A nanobody against a Chloroflexota pyridoxamine 5'-phosphate oxidase family protein

Tryptophan, the largest of the amino acids, stands out on the loops of the site considered here, among short stretches of strand and helix. The target is a pyridoxamine 5'-phosphate oxidase family protein from Chloroflexota, possibly a single domain of it, and the binder is a nanobody. All structures and binding outcomes below are computed predictions, not measurements.

Target sequence: MAKMSVEQREAFLATVRLGLLTMLREDGGPTAVPVWFEWDGTAVRVFTGAESLKVKRLQRDPRISLLVVNNVGEPEGWVAFDGSVTIKTEGAIELAERLAERYWDMADPNYEAVLDSWRHGAANLRVLELVPEVIRTG

Starting nanobody: EVQLVESGGGLVQAGGSLRLFCAASGFTARGYEIAWLRQAPGKRREWVALIGIGDTTVYADSVKDRFTISRDNAKNTVSLQMNSLKPEDTAIYFCARFDDGPDVLWGQGTQVTVSS

Predicted complex (target, then binder):
Amino acid sequence: MAKMSVEQREAFLATVRLGLLTMLREDGGPTAVPVWFEWDGTAVRVFTGAESLKVKRLQRDPRISLLVVNNVGEPEGWVAFDGSVTIKTEGAIELAERLAERYWDMADPNYEAVLDSWRHGAANLRVLELVPEVIRTG
Amino acid sequence: EVQLVESGGGLVQAGGSLRLFCAASGFTARGYEIAWLRQAPGKRREWVALIGIGDTTVYADSVKDRFTISRDNAKNTVSLQMNSLKPEDTAIYFCARFDDGPDVLWGQGTQVTVSS
Repeated sequence: MAKMSVEQREAFLATVRLGLLTMLREDGGPTAVPVWFEWDGTAVRVFTGAESLKVKRLQRDPRISLLVVNNVGEPEGWVAFDGSVTIKTEGAIELAERLAERYWDMADPNYEAVLDSWRHGAANLRVLELVPEVIRTG
Repeated sequence: EVQLVESGGGLVQAGGSLRLFCAASGFTARGYEIAWLRQAPGKRREWVALIGIGDTTVYADSVKDRFTISRDNAKNTVSLQMNSLKPEDTAIYFCARFDDGPDVLWGQGTQVTVSS
């Protein structure tokens, strides 16, 4: 499998893409959900609600793989971030606002209501932060 | 199967009341932001009310003090009490689950018609 250079990887991740967050269930089986994510060159960040299944699972077992793949019709490529997450409260609403701006059409008034709800309930948001132990590419 | 199902719509005279229900199955509604939106004929879908994680509520200005959103965690439902209804409240009402990303789940909607 061809690996990306660091420059190729950063260019690939600059396009807005969904991440597939893989976590472990209590029975040891895998589960995956699509997420918005931010990559700053050092850490991956995802936000979620404090009572979400993501938080409950990661409190039990913080090991994840976050896979990012090309969209259908693009040149084939993928990046995976492997490691253990840290769950933080600080910075969660700011992250949610940055991700909403990146992923949503902010002209759609339905999203403004949801964003306003996050602002009012900011204490109930969490950051899932990963400094990857391994970055794999193909 | 993960879904939302709305009920409680119908025909009501202006000044009347209706209560809408949004039943969640396949997931626990308490863990998510749940909103009511509505779409009148020929109009864009607009938000009405939202109940967030931690039970924070937000309302559109047009329905404040007339509509109340609430959550019944034992029944896994969210409801919308609509009082002092006006003809301009006529619409298909949808509930939606919003969370931390691309996973927006929509119900199929329930019709509310307010006659003058």

Residues are numbered sequentially along each chain, not by an antibody scheme. Every mutation is in the nanobody, and each mutant is compared with the parent, the best design so far. The model cannot place the starting nanobody on the target with confidence.

Problem 1. What do P102V and V104I do in CDR3?

Solution. They are predicted to boost binding, and the mutant becomes the parent. The nanobody now has a defined pose, with V102 against target L18, P34, V35 and W36, and I104 against target W104, Y111 and V114. Branched hydrocarbon side chains plausibly suit these largely nonpolar patches.

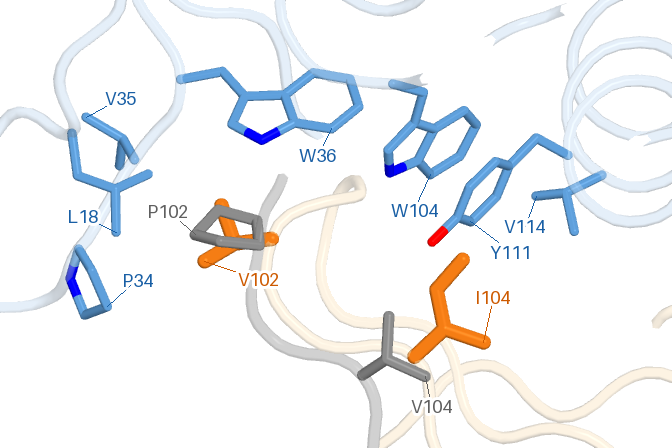
P102V and V104I near target L18, P34, V35, W36, W104, Y111 and V114, with old side chains gray, new ones orange and target residues blue. Throughout, dashed lines are the polar contacts of just the one model drawn; only those that persist from model to model count as bonds in the text.

Problem 2. How does CDR3 respond to D99V and D100G?

Solution. The calculation strongly disfavors them, so the parent stays. Binder D100 had packed against and hydrogen-bonded to target T48 and formed a salt bridge with target K54, which D99 only grazed. Without the two acids no reliable pose remains, suggesting that negative charge helps position the loop.

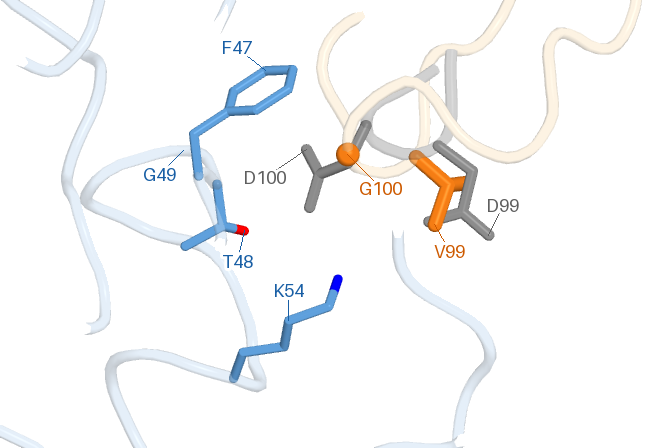
D99V and D100G beside target F47, T48, G49 and K54.

Problem 3. What follows from V58I in CDR2 with D103S in CDR3?

Solution. This mutant comes out ahead in the prediction and is carried forward. Binder V58 lay against target H120 and G121, and I58 rests on H120. Position 103 has no lasting contact either way, so the contacts do not explain the gain.

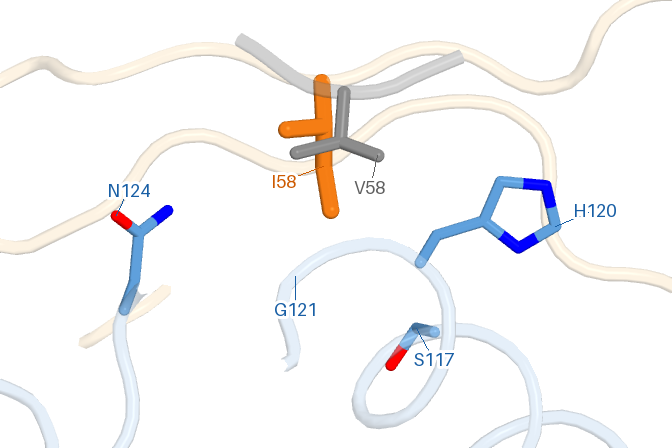
V58I beside target S117, H120, G121 and N124.

Problem 4. How do G54N in CDR2 and F98K in CDR3 fare?

Solution. The predicted effect is negative, and neither is kept. Binder N54 retains the backbone hydrogen bond to target E51 and adds packing there. Binder K98 trades the ring's contact with target V114 for a hydrogen bond to target S117. Burying a charge may be costly, though either mutation could be responsible.

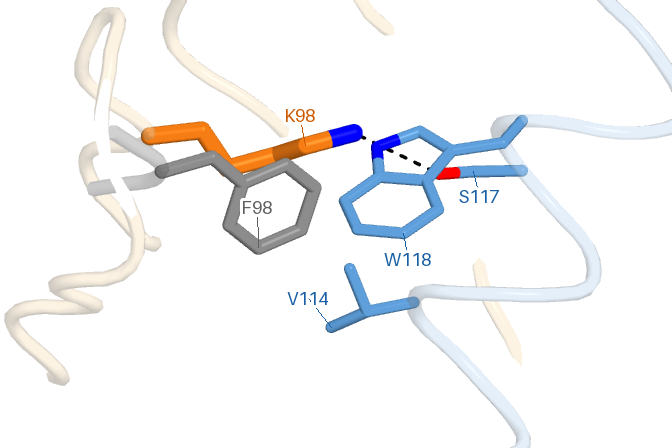
F98K beside target V114, S117 and W118.

Problem 5. What happens with T28S in CDR1 and D55G in CDR2?

Solution. Predicted binding is about unchanged, and the parent stays. Binder position 28 makes no persistent contact, and position 55 only brushes target E51 before and after, so little is at stake.

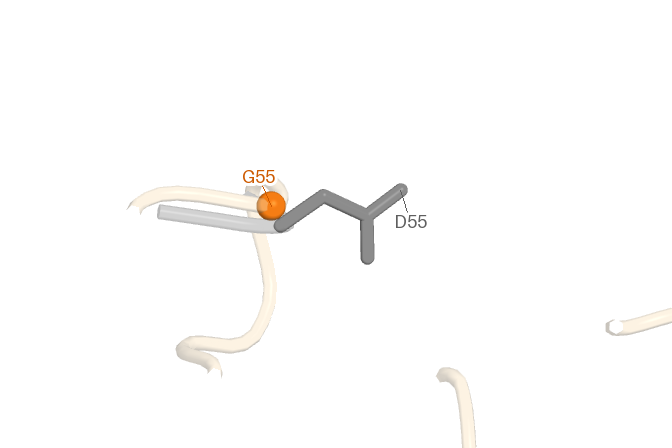
D55G, with no target residue close enough to draw.

Problem 6. What do the CDR3 mutations G101F and V102L bring?

Solution. By the model, the mutant is less likely to bind, and it is dropped. The backbone of binder G101 had hydrogen-bonded to target W36 and W104, whereas F101 just skims W36. Binder L102 shifts from target L18, P34 and V35 to W36, and D100 stops packing on target T48. The extra bulk seems to unseat the loop.

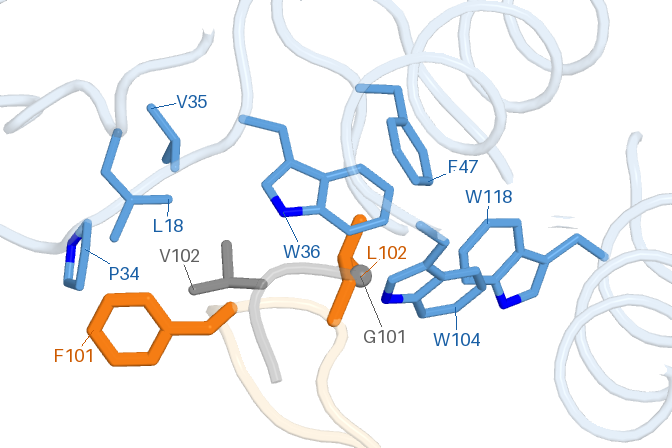
G101F and V102L among target L18, P34, V35, W36, F47, W104 and W118.

Problem 7. How do G52A and I53P affect CDR2?

Solution. They are strongly favored by the calculation, giving a new parent. Binder A52, like the glycine, only grazes target E51, while position 53 moves from target S52 onto E51. This small change hardly explains so large a gain. Both mutations restrict backbone motion, so they may hold the loop in a useful shape.

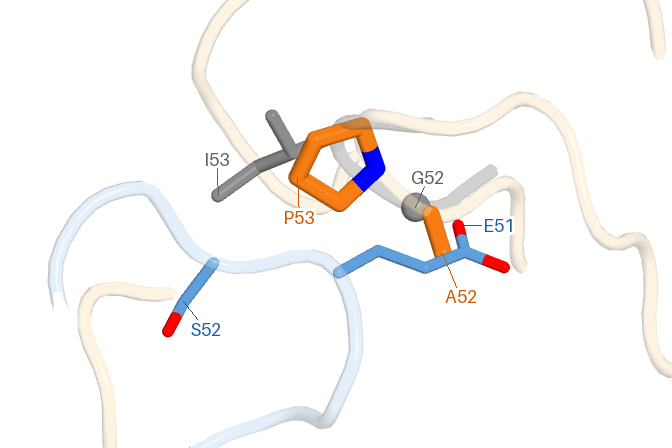
G52A and I53P beside target E51 and S52.

Problem 8. What comes of T56F in CDR2 with F98D in CDR3?

Solution. The prediction is roughly level, and the parent is retained. Binder position 56 exchanges a hydrogen bond to target E51 for packing on target N124. Position 98 leaves target V114 to pack against and hydrogen-bond to target W118. Binder G54 also loses its bond to E51, and I104 its contact with target Y111. Gains and losses may cancel.

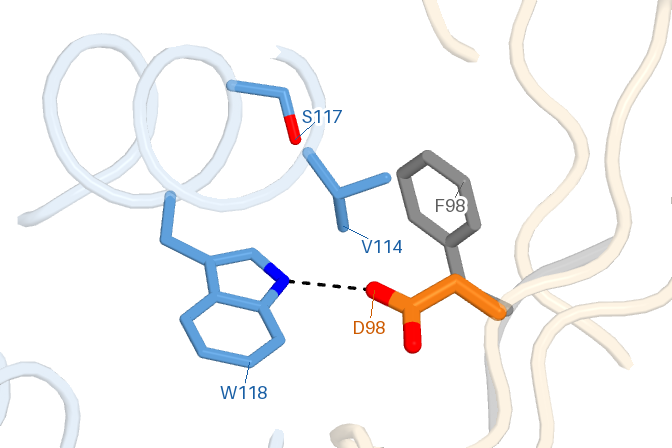
F98D near target V114, S117 and W118.

Problem 9. How does the nanobody take T56K in CDR2 and I104F in CDR3?

Solution. It falls far behind in the prediction, so both are discarded. Binder K56 loses the hydrogen bond to target E51. F104 keeps target W104 but swaps Y111 for V114 and W118. Although binder D100 and G101 gain hydrogen bonds, framework residues L37, R44 and R45 lose their packing on target A113, P109 and N110. The larger ring may push that helix away.

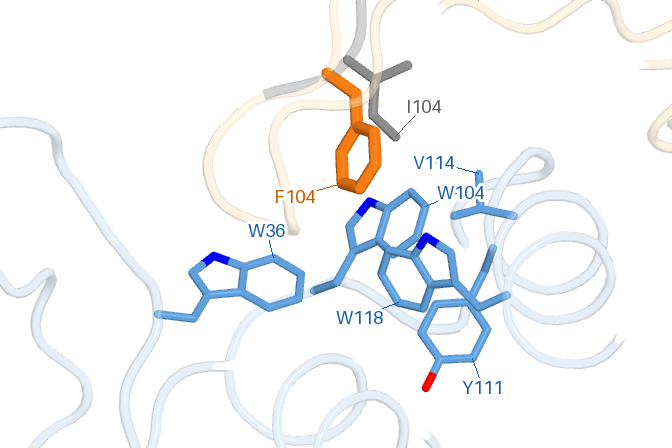
I104F among target W36, W104, Y111, V114 and W118.

Problem 10. What is the result of E33Q in CDR1 with T56R in CDR2?

Solution. The pair is predicted to diminish binding greatly and is set aside. Binder R56 forms a salt bridge with target E51 and a hydrogen bond to target N124, but binder G54 loses its backbone bond to E51. Q33 gives up faint contacts with target G49 and W118. The contacts leave the size of the drop unexplained.

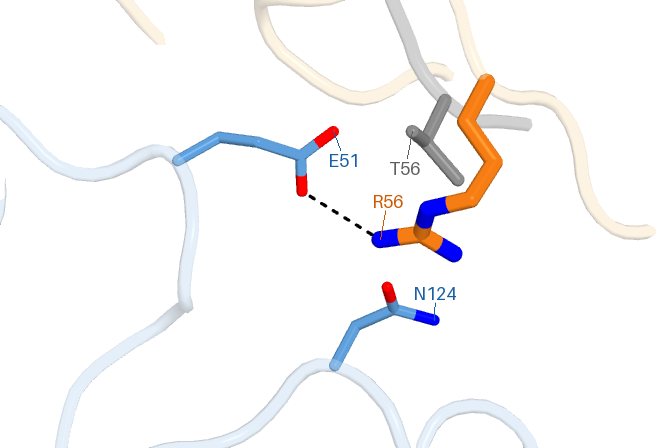
T56R beside target E51 and N124.

Problem 11. What if F98D and G101F are combined in CDR3?

Solution. The predicted effect is strongly negative, and the parent stands. Binder D98 again leaves target V114 for W118. F101 packs on target F47, T48, G49, W118 and L125 but forfeits the backbone bond to target W104, while binder D100, R44 and I104 each lose some packing. Since F98D appeared in a neutral mutant, G101F is the likelier cause.

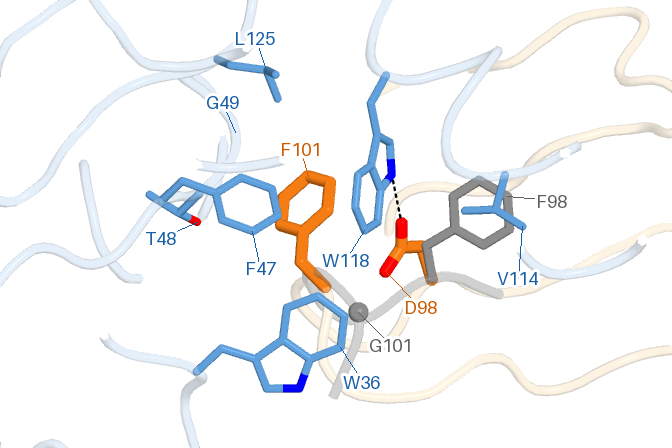
F98D and G101F among target W36, F47, T48, G49, V114, W118 and L125.

Problem 12. Where do G54I in CDR2 and D100N in CDR3 leave the design?

Solution. It is far less likely to bind, by the model, and neither mutation survives. Binder I54 loses the backbone bond to target E51, and P53 slips off that residue too. N100, similar in shape to aspartate but uncharged, no longer holds target T48 or K54, and binder G101 loses its bond to target W104. Both loops appear to come loose.

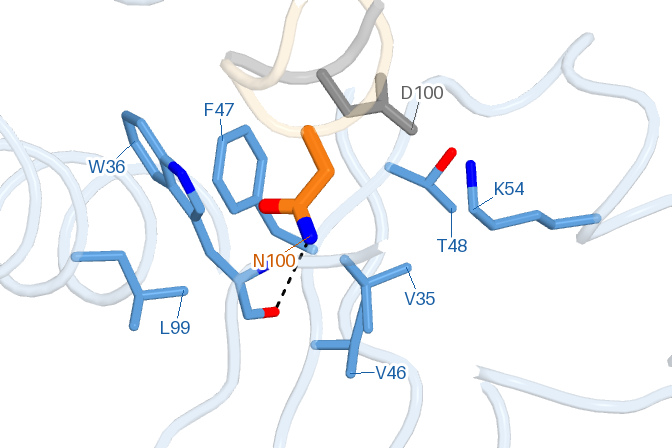
D100N near target V35, W36, F47, T48 and K54.

Problem 13. What do F98V and G101D do in CDR3?

Solution. The calculation heavily disfavors them, leaving the parent in place. Binder V98 still rests on target V114, and V102 picks up target L18. D101, however, loses the backbone bond to target W104 and merely brushes target V35 and W36. As with phenylalanine, a side chain at 101 may disturb a conformation that glycine allows.

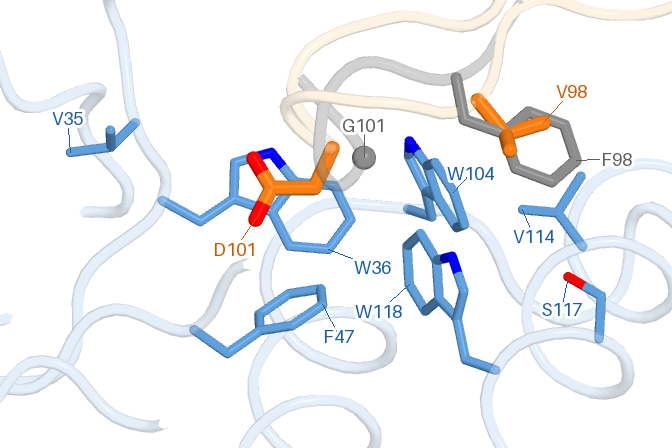
F98V and G101D near target V35, W36, W104, V114 and W118.

Problem 14. How do T56N in CDR2 and I104M in CDR3 compare with the parent?

Solution. They come out behind in the prediction and are not adopted. Binder N56 loses the hydrogen bond to target E51. M104 keeps target W104 and trades Y111 for V114, while framework L37 and R44 lose target A113 and P109. This echoes I104F, hinting that shape at 104 influences how the framework sits.

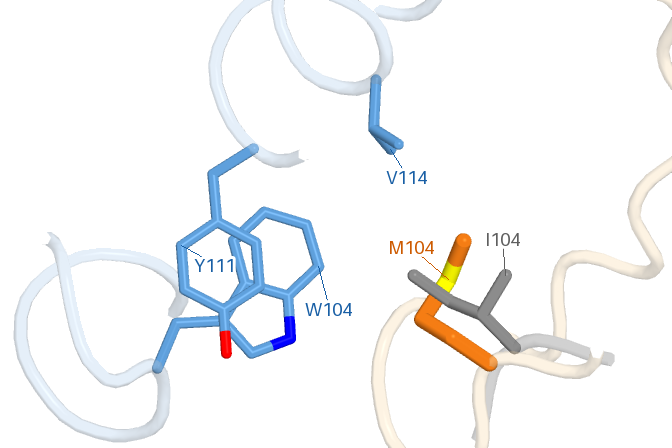
I104M beside target W104, Y111 and V114.

Problem 15. What follows from G31D in CDR1 and F98Y in CDR3?

Solution. The predicted effect is positive, and this mutant becomes the parent. Binder D31 reaches target L53, where glycine made no stable contact. Y98 keeps the ring on target V114 and adds packing and a hydrogen bond with target S117, presumably through its hydroxyl. Binder I104 loses target Y111. Either mutation may supply the gain.

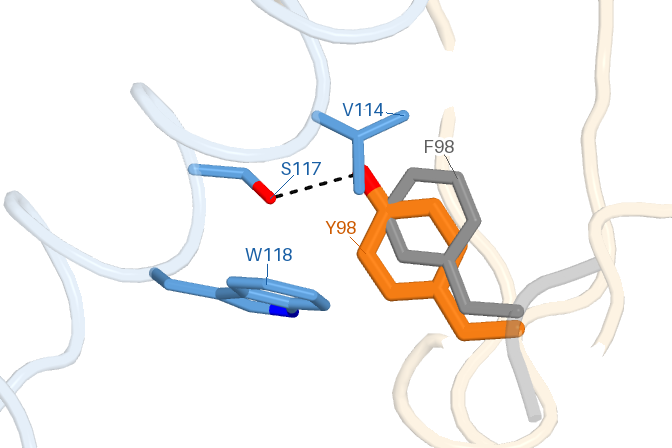
F98Y beside target V114, S117 and W118.

Problem 16. How do D31E in CDR1 and D100R in CDR3 fare?

Solution. They are predicted to diminish binding, so the parent stays. Binder E31 still lies on target L53. R100 packs against target F47, T48, G49, W118 and L125 but loses the T48 hydrogen bond and K54 salt bridge, and binder G101 switches its bonding from target W104 to W36. Broader packing apparently fails to replace the acid's polar contacts.

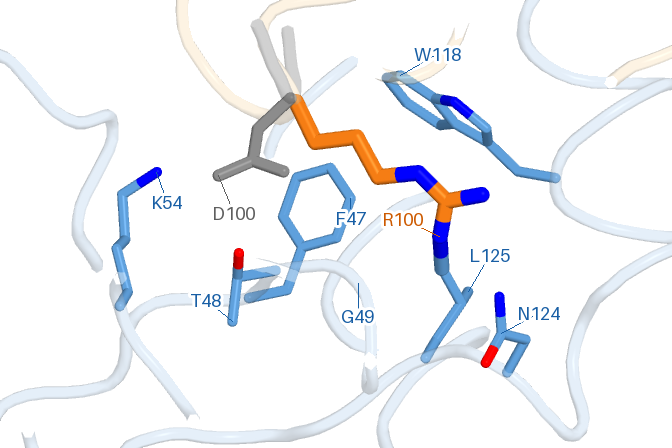
D100R among target F47, T48, G49, K54, W118 and L125.

Problem 17. What happens with G54R in CDR2 and D100W in CDR3?

Solution. The mutant is disfavored by the calculation and dropped. Binder R54 keeps the backbone bond to target E51 and adds a bond to the backbone of target A50. W100 covers target F47, T48, G49 and L125, again at the expense of the T48 hydrogen bond and K54 salt bridge, which probably matter more. Binder I58 and V102 also lose packing.

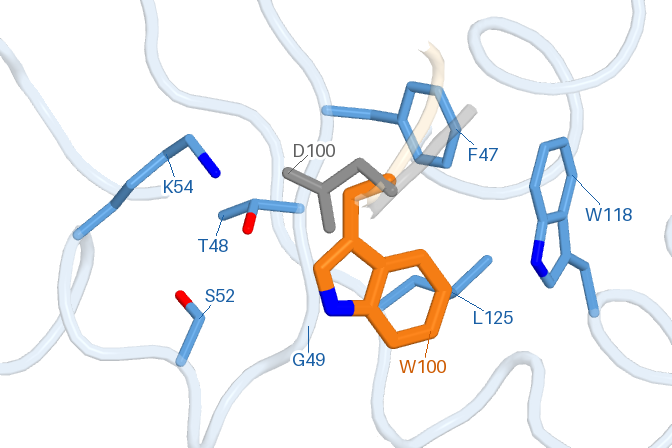
D100W among target F47, T48, G49, K54, W118 and L125.

Problem 18. What do G54N in CDR2 and I104L in CDR3 bring?

Solution. The mutant lands far behind in the prediction, and the parent is kept. Binder N54 packs on target E51, but positions 54 and 56 both lose their hydrogen bonds to it. L104 adds target Y111 to W104 and V114, yet framework L37 leaves target A113 and framework W47 shifts from target H120 to A122. The whole nanobody may be seated differently.

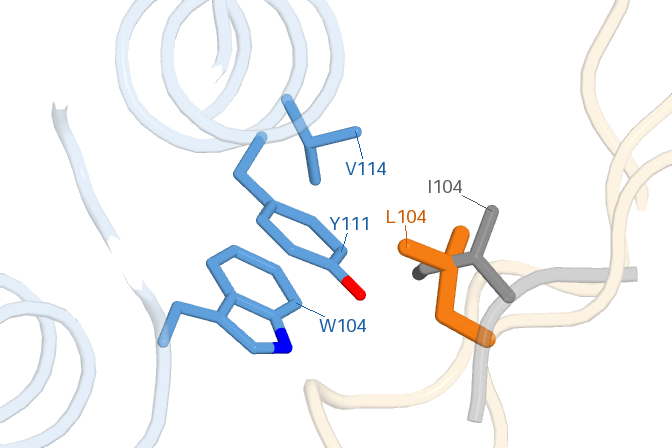
I104L beside target W104, Y111 and V114.

The best design is the mutant from Problem 15, carrying G31D, G52A, I53P, V58I, F98Y, P102V, D103S and V104I. It comes out far ahead of the start in the prediction, with a confidently modelled interface.

Final nanobody: EVQLVESGGGLVQAGGSLRLFCAASGFTARDYEIAWLRQAPGKRREWVALIAPGDTTIYADSVKDRFTISRDNAKNTVSLQMNSLKPEDTAIYFCARYDDGVSILWGQGTQVTVSS

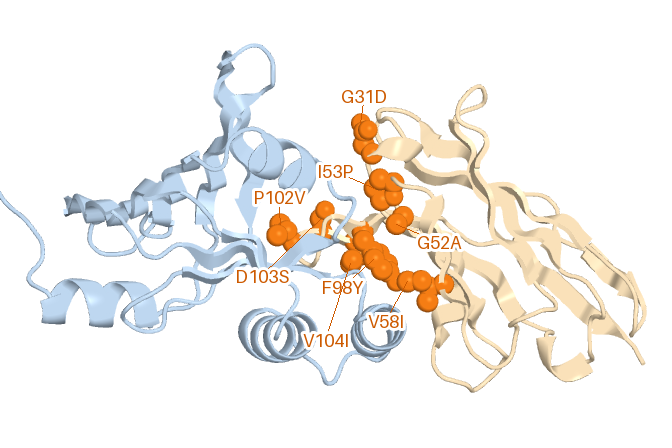
The whole final complex, with the target pale blue, the binder pale orange and side chains that differ from the start as orange spheres.

Because mutations came in pairs, the preferences at single positions are inferences. In CDR3, the predictions favor aspartate at 100 for target T48 and K54, with D99 also pairing with K54, and glycine at 101, whose backbone bonds to target W104. Around these they favor valine at 102 on target P34, V35 and W36, isoleucine at 104 on target W104 and V114, and tyrosine at 98 for target V114 and S117.

In CDR2, they favor a compact, probably stiffened loop of A52, P53, G54 and T56 around target E51, with I58 on target H120 and G121. CDR1 adds D31 on target L53, and framework L37, R44, R45, W47 and W106 rest along the target's helical stretch from P109 to H120.

The predictions argue against removing the acid at binder position 100, adding a side chain at 54 or 101, placing a long basic residue at 56, or replacing I104, even with leucine. Extra packing tends not to pay in the model when it costs the hydrogen bonds, salt bridges or framework contacts already in place.